The target is a DUF5675 domain-containing protein from Orenia.

Target sequence: MNEIRVIRKEESEESILGEIYVDGEKVGYTLERTWKNNLPNESCIPPGEYKAFIKKKETSRWSYDVIQLEDVFKRTAIQIHVGNYPDDTQGCILVGKGKGKDAVWSSRDAFEELMSKIDSEELKVIVEYDNKKKRG

Starting antibody Fv, numbered sequentially along each chain: VH: QVQLVQSGAEVKKPGASVKVSCKASGYTFTDYYMHWVRQAPGQGLEWMGEIKPKYGRTNYNEKFKSRVTMTRDTSTSTVYMELSSLRSEDTAVYYCARKSENDAFDLWGQGTTVTVSS VL: DIQMTQSPSSLSASVGDRVTITCRASQGIGSSLAWYQQKPGKAPKLLIYSASRLETGVPSRFSGSGSGTDFTFTISSLQPEDIATYYCQQYLSLPFTFGQGTKLEIK

Co-folded model of the target and the binder:
Amino acid sequence: MNEIRVIRKEESEESILGEIYVDGEKVGYTLERTWKNNLPNESCIPPGEYKAFIKKKETSRWSYDVIQLEDVFKRTAIQIHVGNYPDDTQGCILVGKGKGKDAVWSSRDAFEELMSKIDSEELKVIVEYDNKKKRG
Amino acid sequence: QVQLVQSGAEVKKPGASVKVSCKASGYTFTDYYMHWVRQAPGQGLEWMGEIKPKYGRTNYNEKFKSRVTMTRDTSTSTVYMELSSLRSEDTAVYYCARKSENDAFDLWGQGTTVTVSS
Amino acid sequence: DIQMTQSPSSLSASVGDRVTITCRASQGIGSSLAWYQQKPGKAPKLLIYSASRLETGVPSRFSGSGSGTDFTFTISSLQPEDIATYYCQQYLSLPFTFGQGTKLEIK
């Protein structure tokens, strides 16, 4: 089983910037929308552990395979996919090799590196906040 | 036919503004970032900024940020780049370019020559 | 800003020659690098993205390699129609930046 870990690091009014790891190895950065009470199309998803699978491009709206999370509370079609800004997602997780203010860059390269490290039919995505940044 | 078609050549005096258009056809205009890149005579390529046509979000190269404005009209599938307070060193060919899903510029307009002379 | 430095700035070669152009980034960019061909009076044309991936429709005599800071572009057998200026470009971070170009001529 491969384990993808998304660690949320910085939150602004528009986005959450984080880091993404596969089996403990850092691949790059993440960008998500802010928390809006789990509202569909508006909010990032609750933190937690999710089973995930590779959704093939043949059954998807994307021209490439994506990672889809299963059983996200009150949400559907939550995926890890390419994009640069919060407006490029409705609550999915975007990845990049670089980051900027409310942005990630070189998203396709980051996503392809992520996919290249998946070698198991069983996949888990863990979404969590960085506890080292936690204070009142 | 997938293409970007830009407006025609412009001759301007120092201190004026220029607005160059770039009309997209043959693909879904709102799905792709549009970038502007310029090339001074005999020089290399210089990135000026980008716009996402769907939402109008822009990011500008800091060098141009005070003088450049990028806009779009989704009803005509057209992006615009306006450069104000023109100087002679702004004489260049200005290109629009689409960023592909692979993050590179896979489609370019034909270029618009802007000449700034007193 | 990430500076991109190409070498050489110009070269002259014969039809059939192997041509090599290098590009160096001022800091690591992974594989977030593209190569463009620009013929006189024309817009640039994408040849290679992700450092080594050939764009659809581009002849197989063109290739790219490298990662990190050092990149190489190769034409395995120079053809007359390859006369152009070639540019590398990083797309890891804004502002996107280009090398200064390499002008290739046929002798």
């Amino acid at each position: 089983m491969n384990e993808i870990r998304v660690i949320r690091k910085e939150e602004s009014e528009e986005s959450i910037l984080g880091e993404i790891y596969v089996d403990g190895e850092k691949v790059g950065y993440t960008l998500e929308r802010t928390w809006k009470n789990n509202l569909p199309n508006e909010s990032c998803i609750p933190p937690g552990e999710y089973k995930a699978f590779i959704k093939k491009k043949e059954t998807s709206r994307w021209s490439y395979d994506v990672i889809q999370l299963e059983d996200v509370f009150k949400r559907t079609a939550i995926q890890i996919h390419v994009g640069n800004y919060p407006d490029d997602t409705q609550g999915c997780i975007l990845v990049g090799k670089g980051k900027g203010k409310d942005a990630v860059w070189s998203s396709r390269d980051a996503f392809e590196e992520l996919m290249s490290k998946i070698d198991s039919e069983e996949l888990k995505v863990i979404v969590e906040y960085d506890n080292k940044k936690k204070r009142g | 036919q997938v293409q970007l078609v830009q407006s025609g050549a412009e001759v301007k005096k120092p201190g004026a503004s220029v607005k160059v258009s770039c009309k997209a056809s043959g693909y879904t205009f709102t799905d792709y970032y549009m970038h502007w890149v310029r090339q001074a005579p005999g020089q290399g390529l210089e990135w000026m900024g980008e716009i996402k046509p769907k939402y109008g979000r822009t990011n500008y190269n800091e060098k141009f940020k005070s003088r450049v404005t990028m806009t779009r009209d989704t009803s005509t599938s057209t992006v615009y780049m306006e450069l104000s307070s023109l100087r002679s060193e702004d004489t260049a060919v200005y290109y629009c370019a689409r960023k592909s899903e692979n993050d590179a510029f896979d489609l370019w307009g034909q270029g618009t020559t802007v000449t700034v002379s007193s | 800003d990430i500076q991109m430095t190409q070498s050489p700035s110009s070269l002259s070669a014969s039809v059939g020659d192997r041509v090599t152009i290098t590009c160096r980034a001022s800091q690591g960019i992974g594989s977030s690098l593209a190569w463009y061909q620009q013929k006189p009076g024309k817009a640039p044309k994408l040849l290679i993205y992700s450092a080594s991936r050939l764009e659809t429709g581009v002849p197989s005599r063109f290739s790219g390699s490298g990662s990190g800071t050092d990149f190489t572009f190769t034409i395995s057998s120079l053809q007359p129609e390859d006369i152009a200026t070639y540019y590398c470009q990083q797309y890891l971070s804004l502002p996107f930046t280009f090398g200064q170009g390499t002008k290739l001529e046929i002798k």

All structures and binding outcomes here are computed, and none has been tested by experiment.

Is the VH Asn102Asp variant a stronger binder than the starting design?

Prediction: No, it is weaker. Asn102, in CDR-H3, only grazes the target's Arg108. An aspartate might be expected to pair with that arginine, but the variant has no reliable bound structure to explain the loss. Asn102 stays.

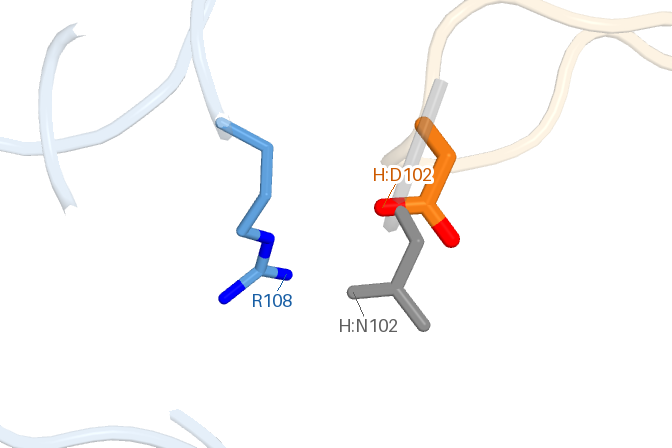
VH Asn102Asp beside the target's Arg108, with the old side chain gray, the new one orange and target residues blue. Only one of the repeated predictions is pictured each time, with dashes for its possible hydrogen bonds; the text goes by what most predictions agree on, which may be fewer bonds.

Does VH Tyr55Asn loosen the hold on the target?

Prediction: No, the hold becomes firmer. In CDR-H2, a ring resting against the target's Asp87 gives way to an amide that hydrogen-bonds to it. VH Lys52 also gains a salt bridge to Asp87 and a hydrogen bond to its backbone. A smaller polar neighbor may give the lysine better access. The mutation is kept.

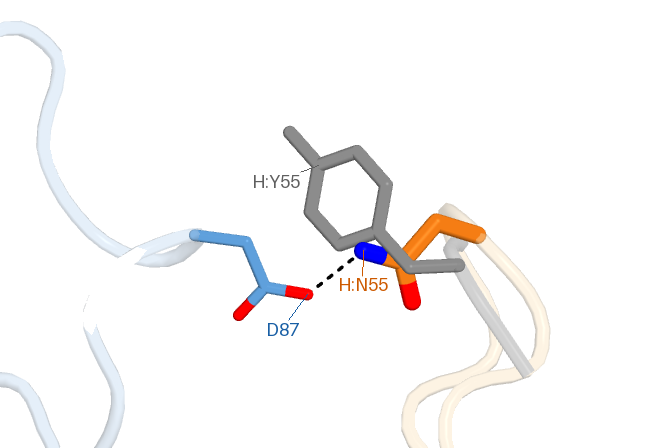
VH Tyr55Asn with the target's Asp87.

Does VL Leu92Ile bring stronger binding than the best design so far?

Prediction: Yes, stronger binding results. In CDR-L3, leucine lies against the target's Lys97 and Gly98, while isoleucine keeps only Lys97. The contacts do not explain the gain, though branching nearer the backbone might suit the loop. Ile92 is carried forward.

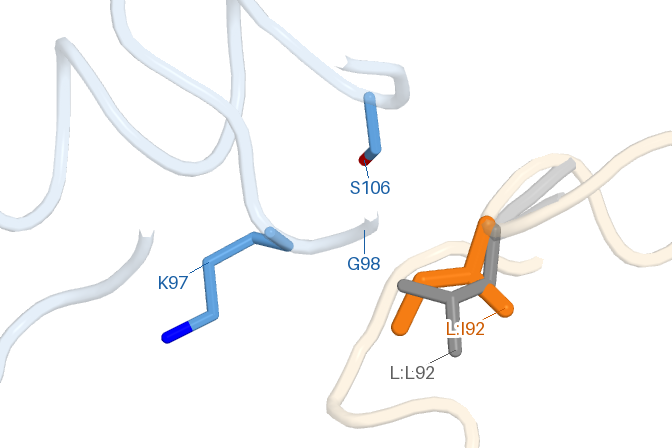
VL Leu92Ile with the target's Lys97, Gly98 and Ser106.

Is VL Gly30Asp an upgrade for binding?

Prediction: Yes, it is an upgrade. Gly30, in CDR-L1, makes no lasting contact, whereas aspartate packs against the target's Lys97 and forms a salt bridge with it. That pairing apparently outweighs the like charge of the target's nearby Glu113 and the loss of the bridge from VL Arg53 to the target's Glu112. Asp30 is kept.

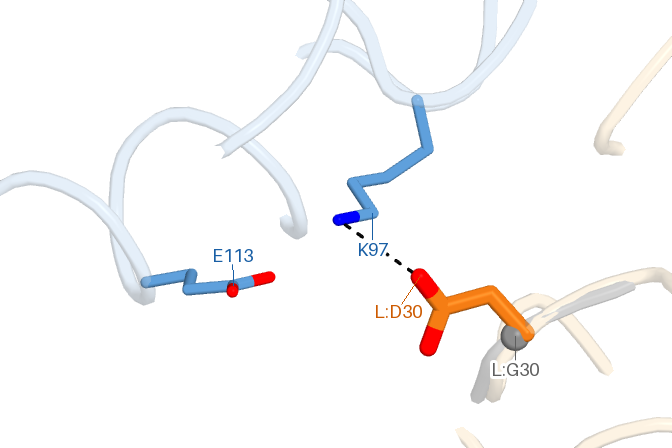
VL Gly30Asp with the target's Lys97 and Glu113.

After VL Ser93Gly, does binding go down?

Prediction: No, it stays about level. Serine and glycine alike only brush the target's Trp105, so this CDR-L3 side chain seems to contribute little. The best design so far retains Ser93.

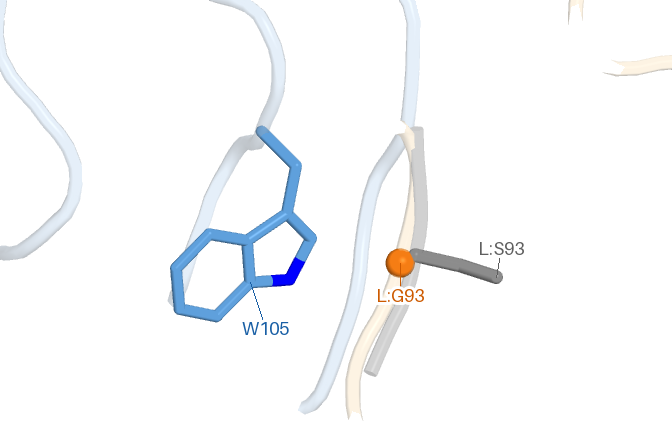
VL Ser93Gly with the target's Trp105.

Is the VL Leu94Phe variant a stronger binder?

Prediction: No, it is far weaker. Leu94, in CDR-L3, makes a nonpolar contact with the target's Trp105. With phenylalanine, no dependable binding arrangement emerges. The larger, rigid ring may not fit there, and leucine stays.

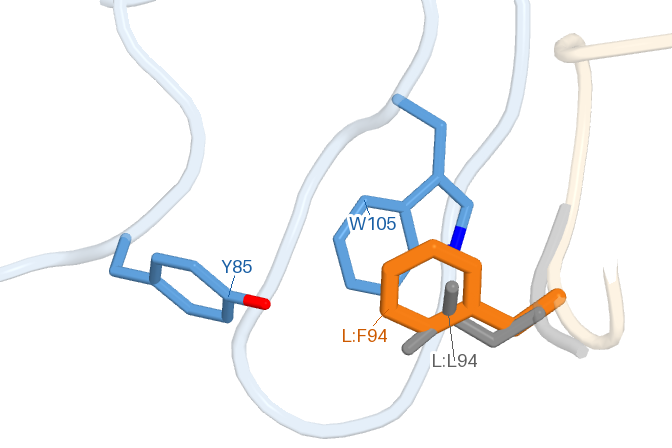
VL Leu94Phe with the target's Tyr85 and Trp105.

Does VH Tyr33Arg loosen the hold on the target?

Prediction: Yes, the hold is reduced. Tyr33, in CDR-H1, packs against the target's Tyr85 and Asp88 and hydrogen-bonds to Asp88. Arginine still touches Tyr85, forms a salt bridge with Asp88 and hydrogen-bonds to the target's Asn84.

Elsewhere, VL Arg53 regains the target's Glu112 and VL Phe96 meets its Trp105, but VH Arg57 loses its bridge to the target's Asp87 and VH Glu101 its hydrogen bond to the target's Ser63. Those losses, and the missing ring, may cost more than the new charge pairs earn. Tyr33 stays.

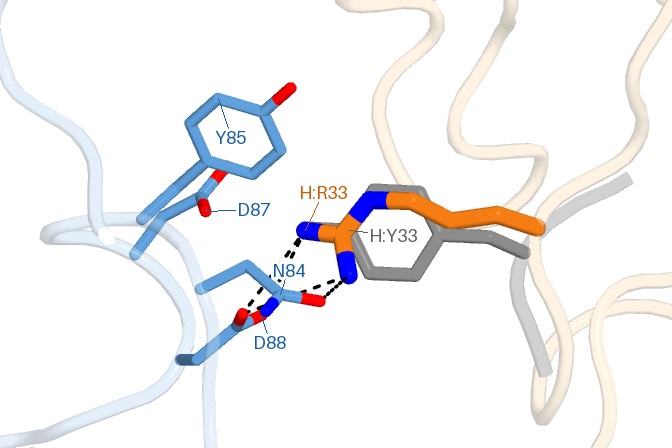
VH Tyr33Arg with the target's Asn84, Tyr85, Asp87 and Asp88.

Does the reversal VL Ile92Leu bring stronger binding than the best design so far?

Prediction: No, binding weakens. Leucine again reaches the target's Gly98 as well as Lys97, and VH Asn102 gains a hydrogen bond to the target's Arg108. As in round 3, added contacts do not account for the preference for isoleucine, which remains.

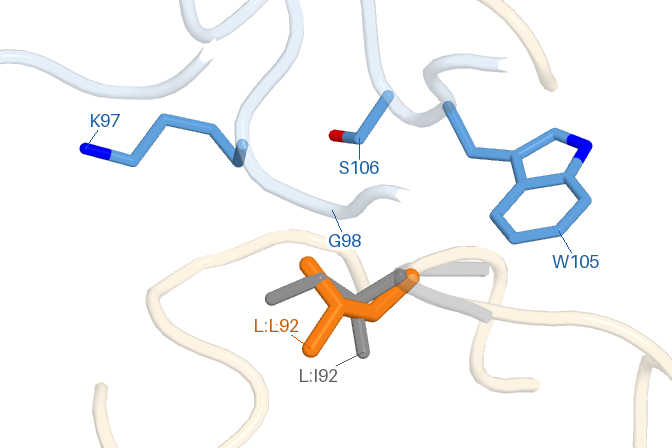
VL Ile92Leu with the target's Lys97, Gly98, Trp105 and Ser106.

Is VL Leu94Arg an upgrade for binding?

Prediction: No, it is a downgrade. Arginine still lies against the target's Trp105, VH Asn59 picks up packing with the target's Tyr85, and VL Asp30 is no longer close to the target's Glu113. None of this explains the decline. Taken with the phenylalanine result, it suggests that this position prefers a compact aliphatic side chain. Leu94 stays.

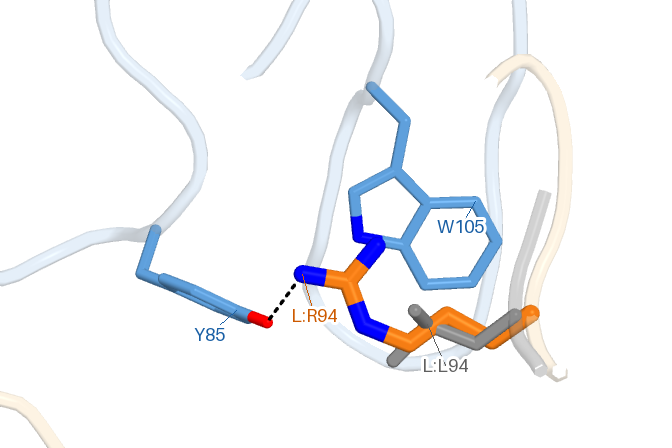
VL Leu94Arg with the target's Tyr85 and Trp105.

After VH Asn59Gln, does binding go down?

Prediction: No, it holds roughly level. This CDR-H2 position trades a hydrogen bond to the target's Tyr85 for packing against the same residue, so that bond appears replaceable. The mutation is not adopted.

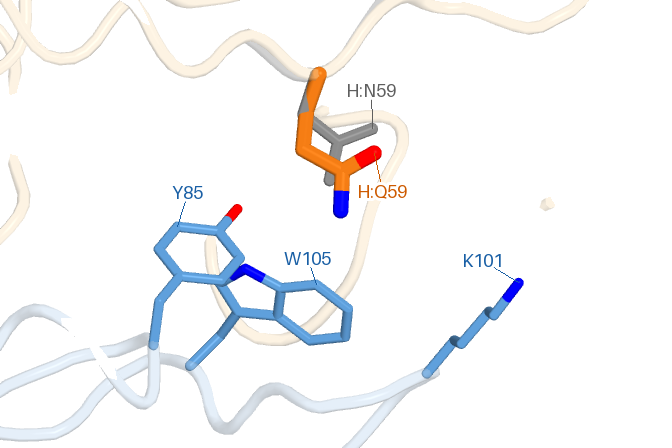
VH Asn59Gln with the target's Tyr85, Lys101 and Trp105.

Is the VH Tyr33Asp/Glu50Lys/Glu101Gln/Asp103Gly variant a stronger binder?

Prediction: No, it is much weaker, with no trustworthy bound structure. Before mutation, Tyr33 and Glu50 of VH hold the target's Tyr85, and Tyr33 also holds its Asp88. VH Glu101 bonds to the target's Ser63 and Arg108, while VH Asp103 packs against the target's Ser106 and hydrogen-bonds to the backbone of Ser107 and Arg108.

Placing an acid beside the target's Asp88, reversing a charge by its Tyr85 and removing acids near its Arg108 could each do harm, but their effects cannot be separated. None is kept.

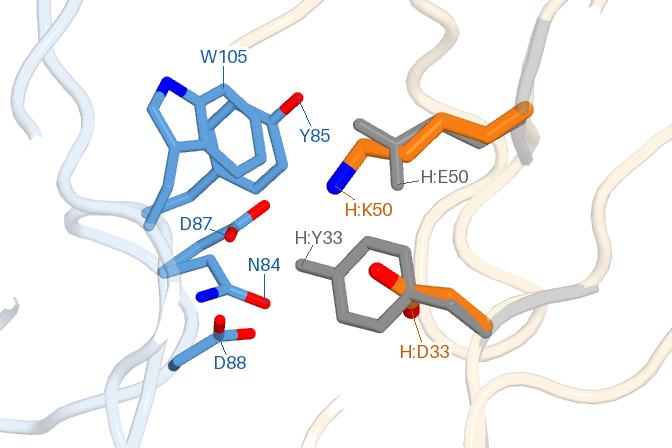
VH Tyr33Asp/Glu50Lys, with the variant laid onto the earlier design's pose, beside the target's Asn84, Tyr85, Asp87, Asp88 and Trp105.

Does VL Ser32Phe loosen the hold on the target?

Prediction: Yes, greatly. The small hydroxyl of Ser32, in CDR-L1, hydrogen-bonds to the target's Ser106 and Asp109. Phenylalanine cannot supply those bonds and probably crowds this polar spot, though the variant's placement is too uncertain to tell. Serine stays.

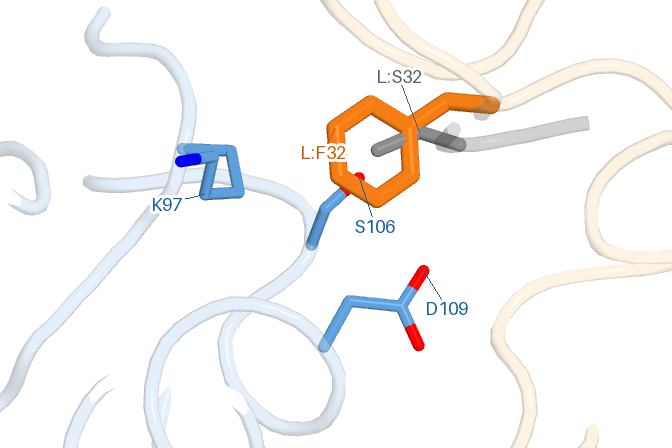
VL Ser32Phe with the target's Lys97, Ser106 and Asp109.

Does VH Asn55Gln bring stronger binding than the best design so far?

Prediction: No, binding is about the same. Glutamine rests against the target's Asp87 without asparagine's hydrogen bond. The gain in round 2 may therefore owe more to replacing the bulky ring than to that bond. Asn55 remains.

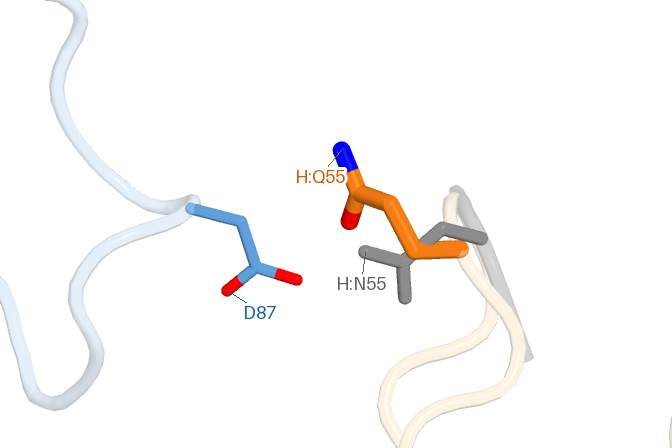
VH Asn55Gln with the target's Asp87.

Is VH Asn59Ala/Lys99Arg/Asn102Asp, together with VL Ser93Gly, an upgrade for binding?

Prediction: Yes, it is an upgrade. VH Ala59 gives up the hydrogen bond to the target's Tyr85, and VH Glu50 stops packing against that residue. VH Arg99, in CDR-H3, preserves lysine's hydrogen bond to the target's Asn84, and VH Asp102 forms a salt bridge with the target's Arg108. VL Gly93 still only skims the target's Trp105, which VL Phe96 now packs against.

The new bridge is a plausible contributor, but Asn102Asp alone lowered predicted binding in round 1, so its value seems to depend on its surroundings. No single mutation can be credited, and all four are carried forward.

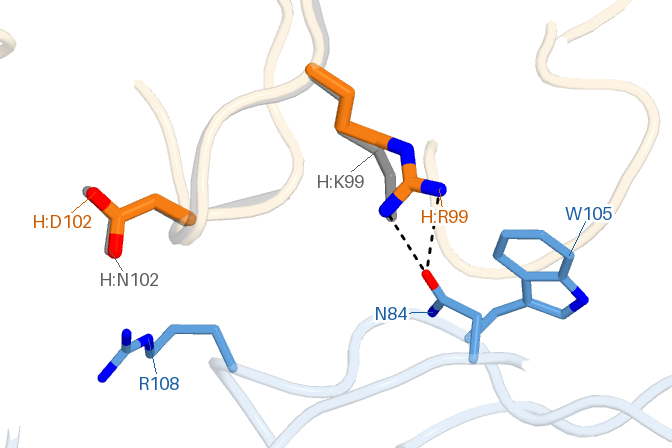
VH Lys99Arg/Asn102Asp with the target's Asn84, Trp105 and Arg108.

After VH Arg99Trp, does binding go down?

Prediction: Yes, it falls sharply. Tryptophan loses the hydrogen bond to the target's Asn84 and finds no stable contact instead. VH Tyr33 stops packing against the target's Asp88, and VH Asp103 now presses against the target's Arg108 while nearing the like-charged Asp109. The site seems to need a long, flexible, basic donor. Arg99 stays.

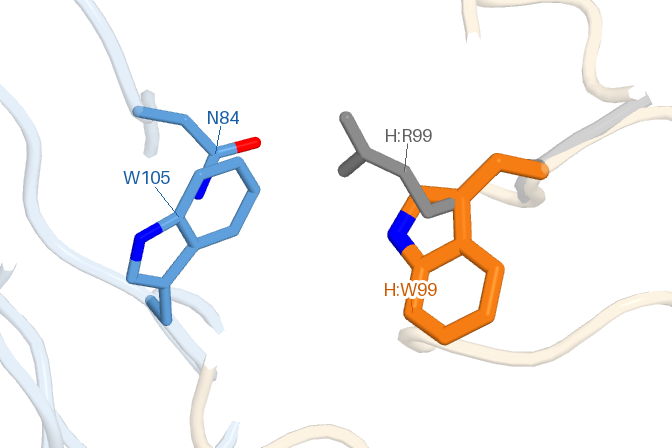
VH Arg99Trp with the target's Asn84 and Trp105.

Which design is best overall?

Prediction: The round 14 design, which is computed to bind far better than the start, with a confidently modelled interface. It carries VH Tyr55Asn/Asn59Ala/Lys99Arg/Asn102Asp and VL Gly30Asp/Leu92Ile/Ser93Gly.

Final sequence: VH: QVQLVQSGAEVKKPGASVKVSCKASGYTFTDYYMHWVRQAPGQGLEWMGEIKPKNGRTAYNEKFKSRVTMTRDTSTSTVYMELSSLRSEDTAVYYCARRSEDDAFDLWGQGTTVTVSS VL: DIQMTQSPSSLSASVGDRVTITCRASQGIDSSLAWYQQKPGKAPKLLIYSASRLETGVPSRFSGSGSGTDFTFTISSLQPEDIATYYCQQYIGLPFTFGQGTKLEIK

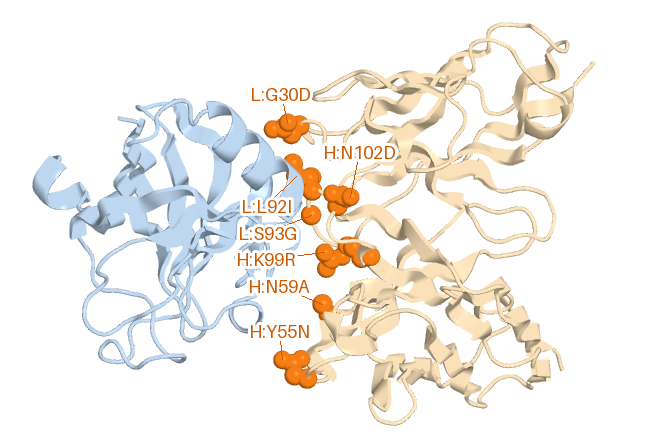
The final complex, with the target pale blue, the binder pale orange and side chains that differ from the start as orange spheres.

What does this target want from a binder?

Around the target's Asn84, Tyr85, Asp87 and Asp88, the predictions favor tyrosine at VH 33, an amide at VH 55 and lysine or arginine at VH 99, supported by VH Glu50, Lys52 and Arg57. The target's Ser106 to Arg108 stretch is met by acids at VH 101 to 103, although Asp102 succeeds only alongside other mutations.

On VL, the predictions favor Asp30 and Ile92 against the target's Lys97, a small hydroxyl at position 32 for its Ser106 and Asp109, and Leu94 against its Trp105. VH 59 and VL 93 appear more forgiving. The predictions argue against bulky rings at VL 32, VL 94 and VH 99, arginine at VH 33 or VL 94, and replacing several of VH's polar anchors at once.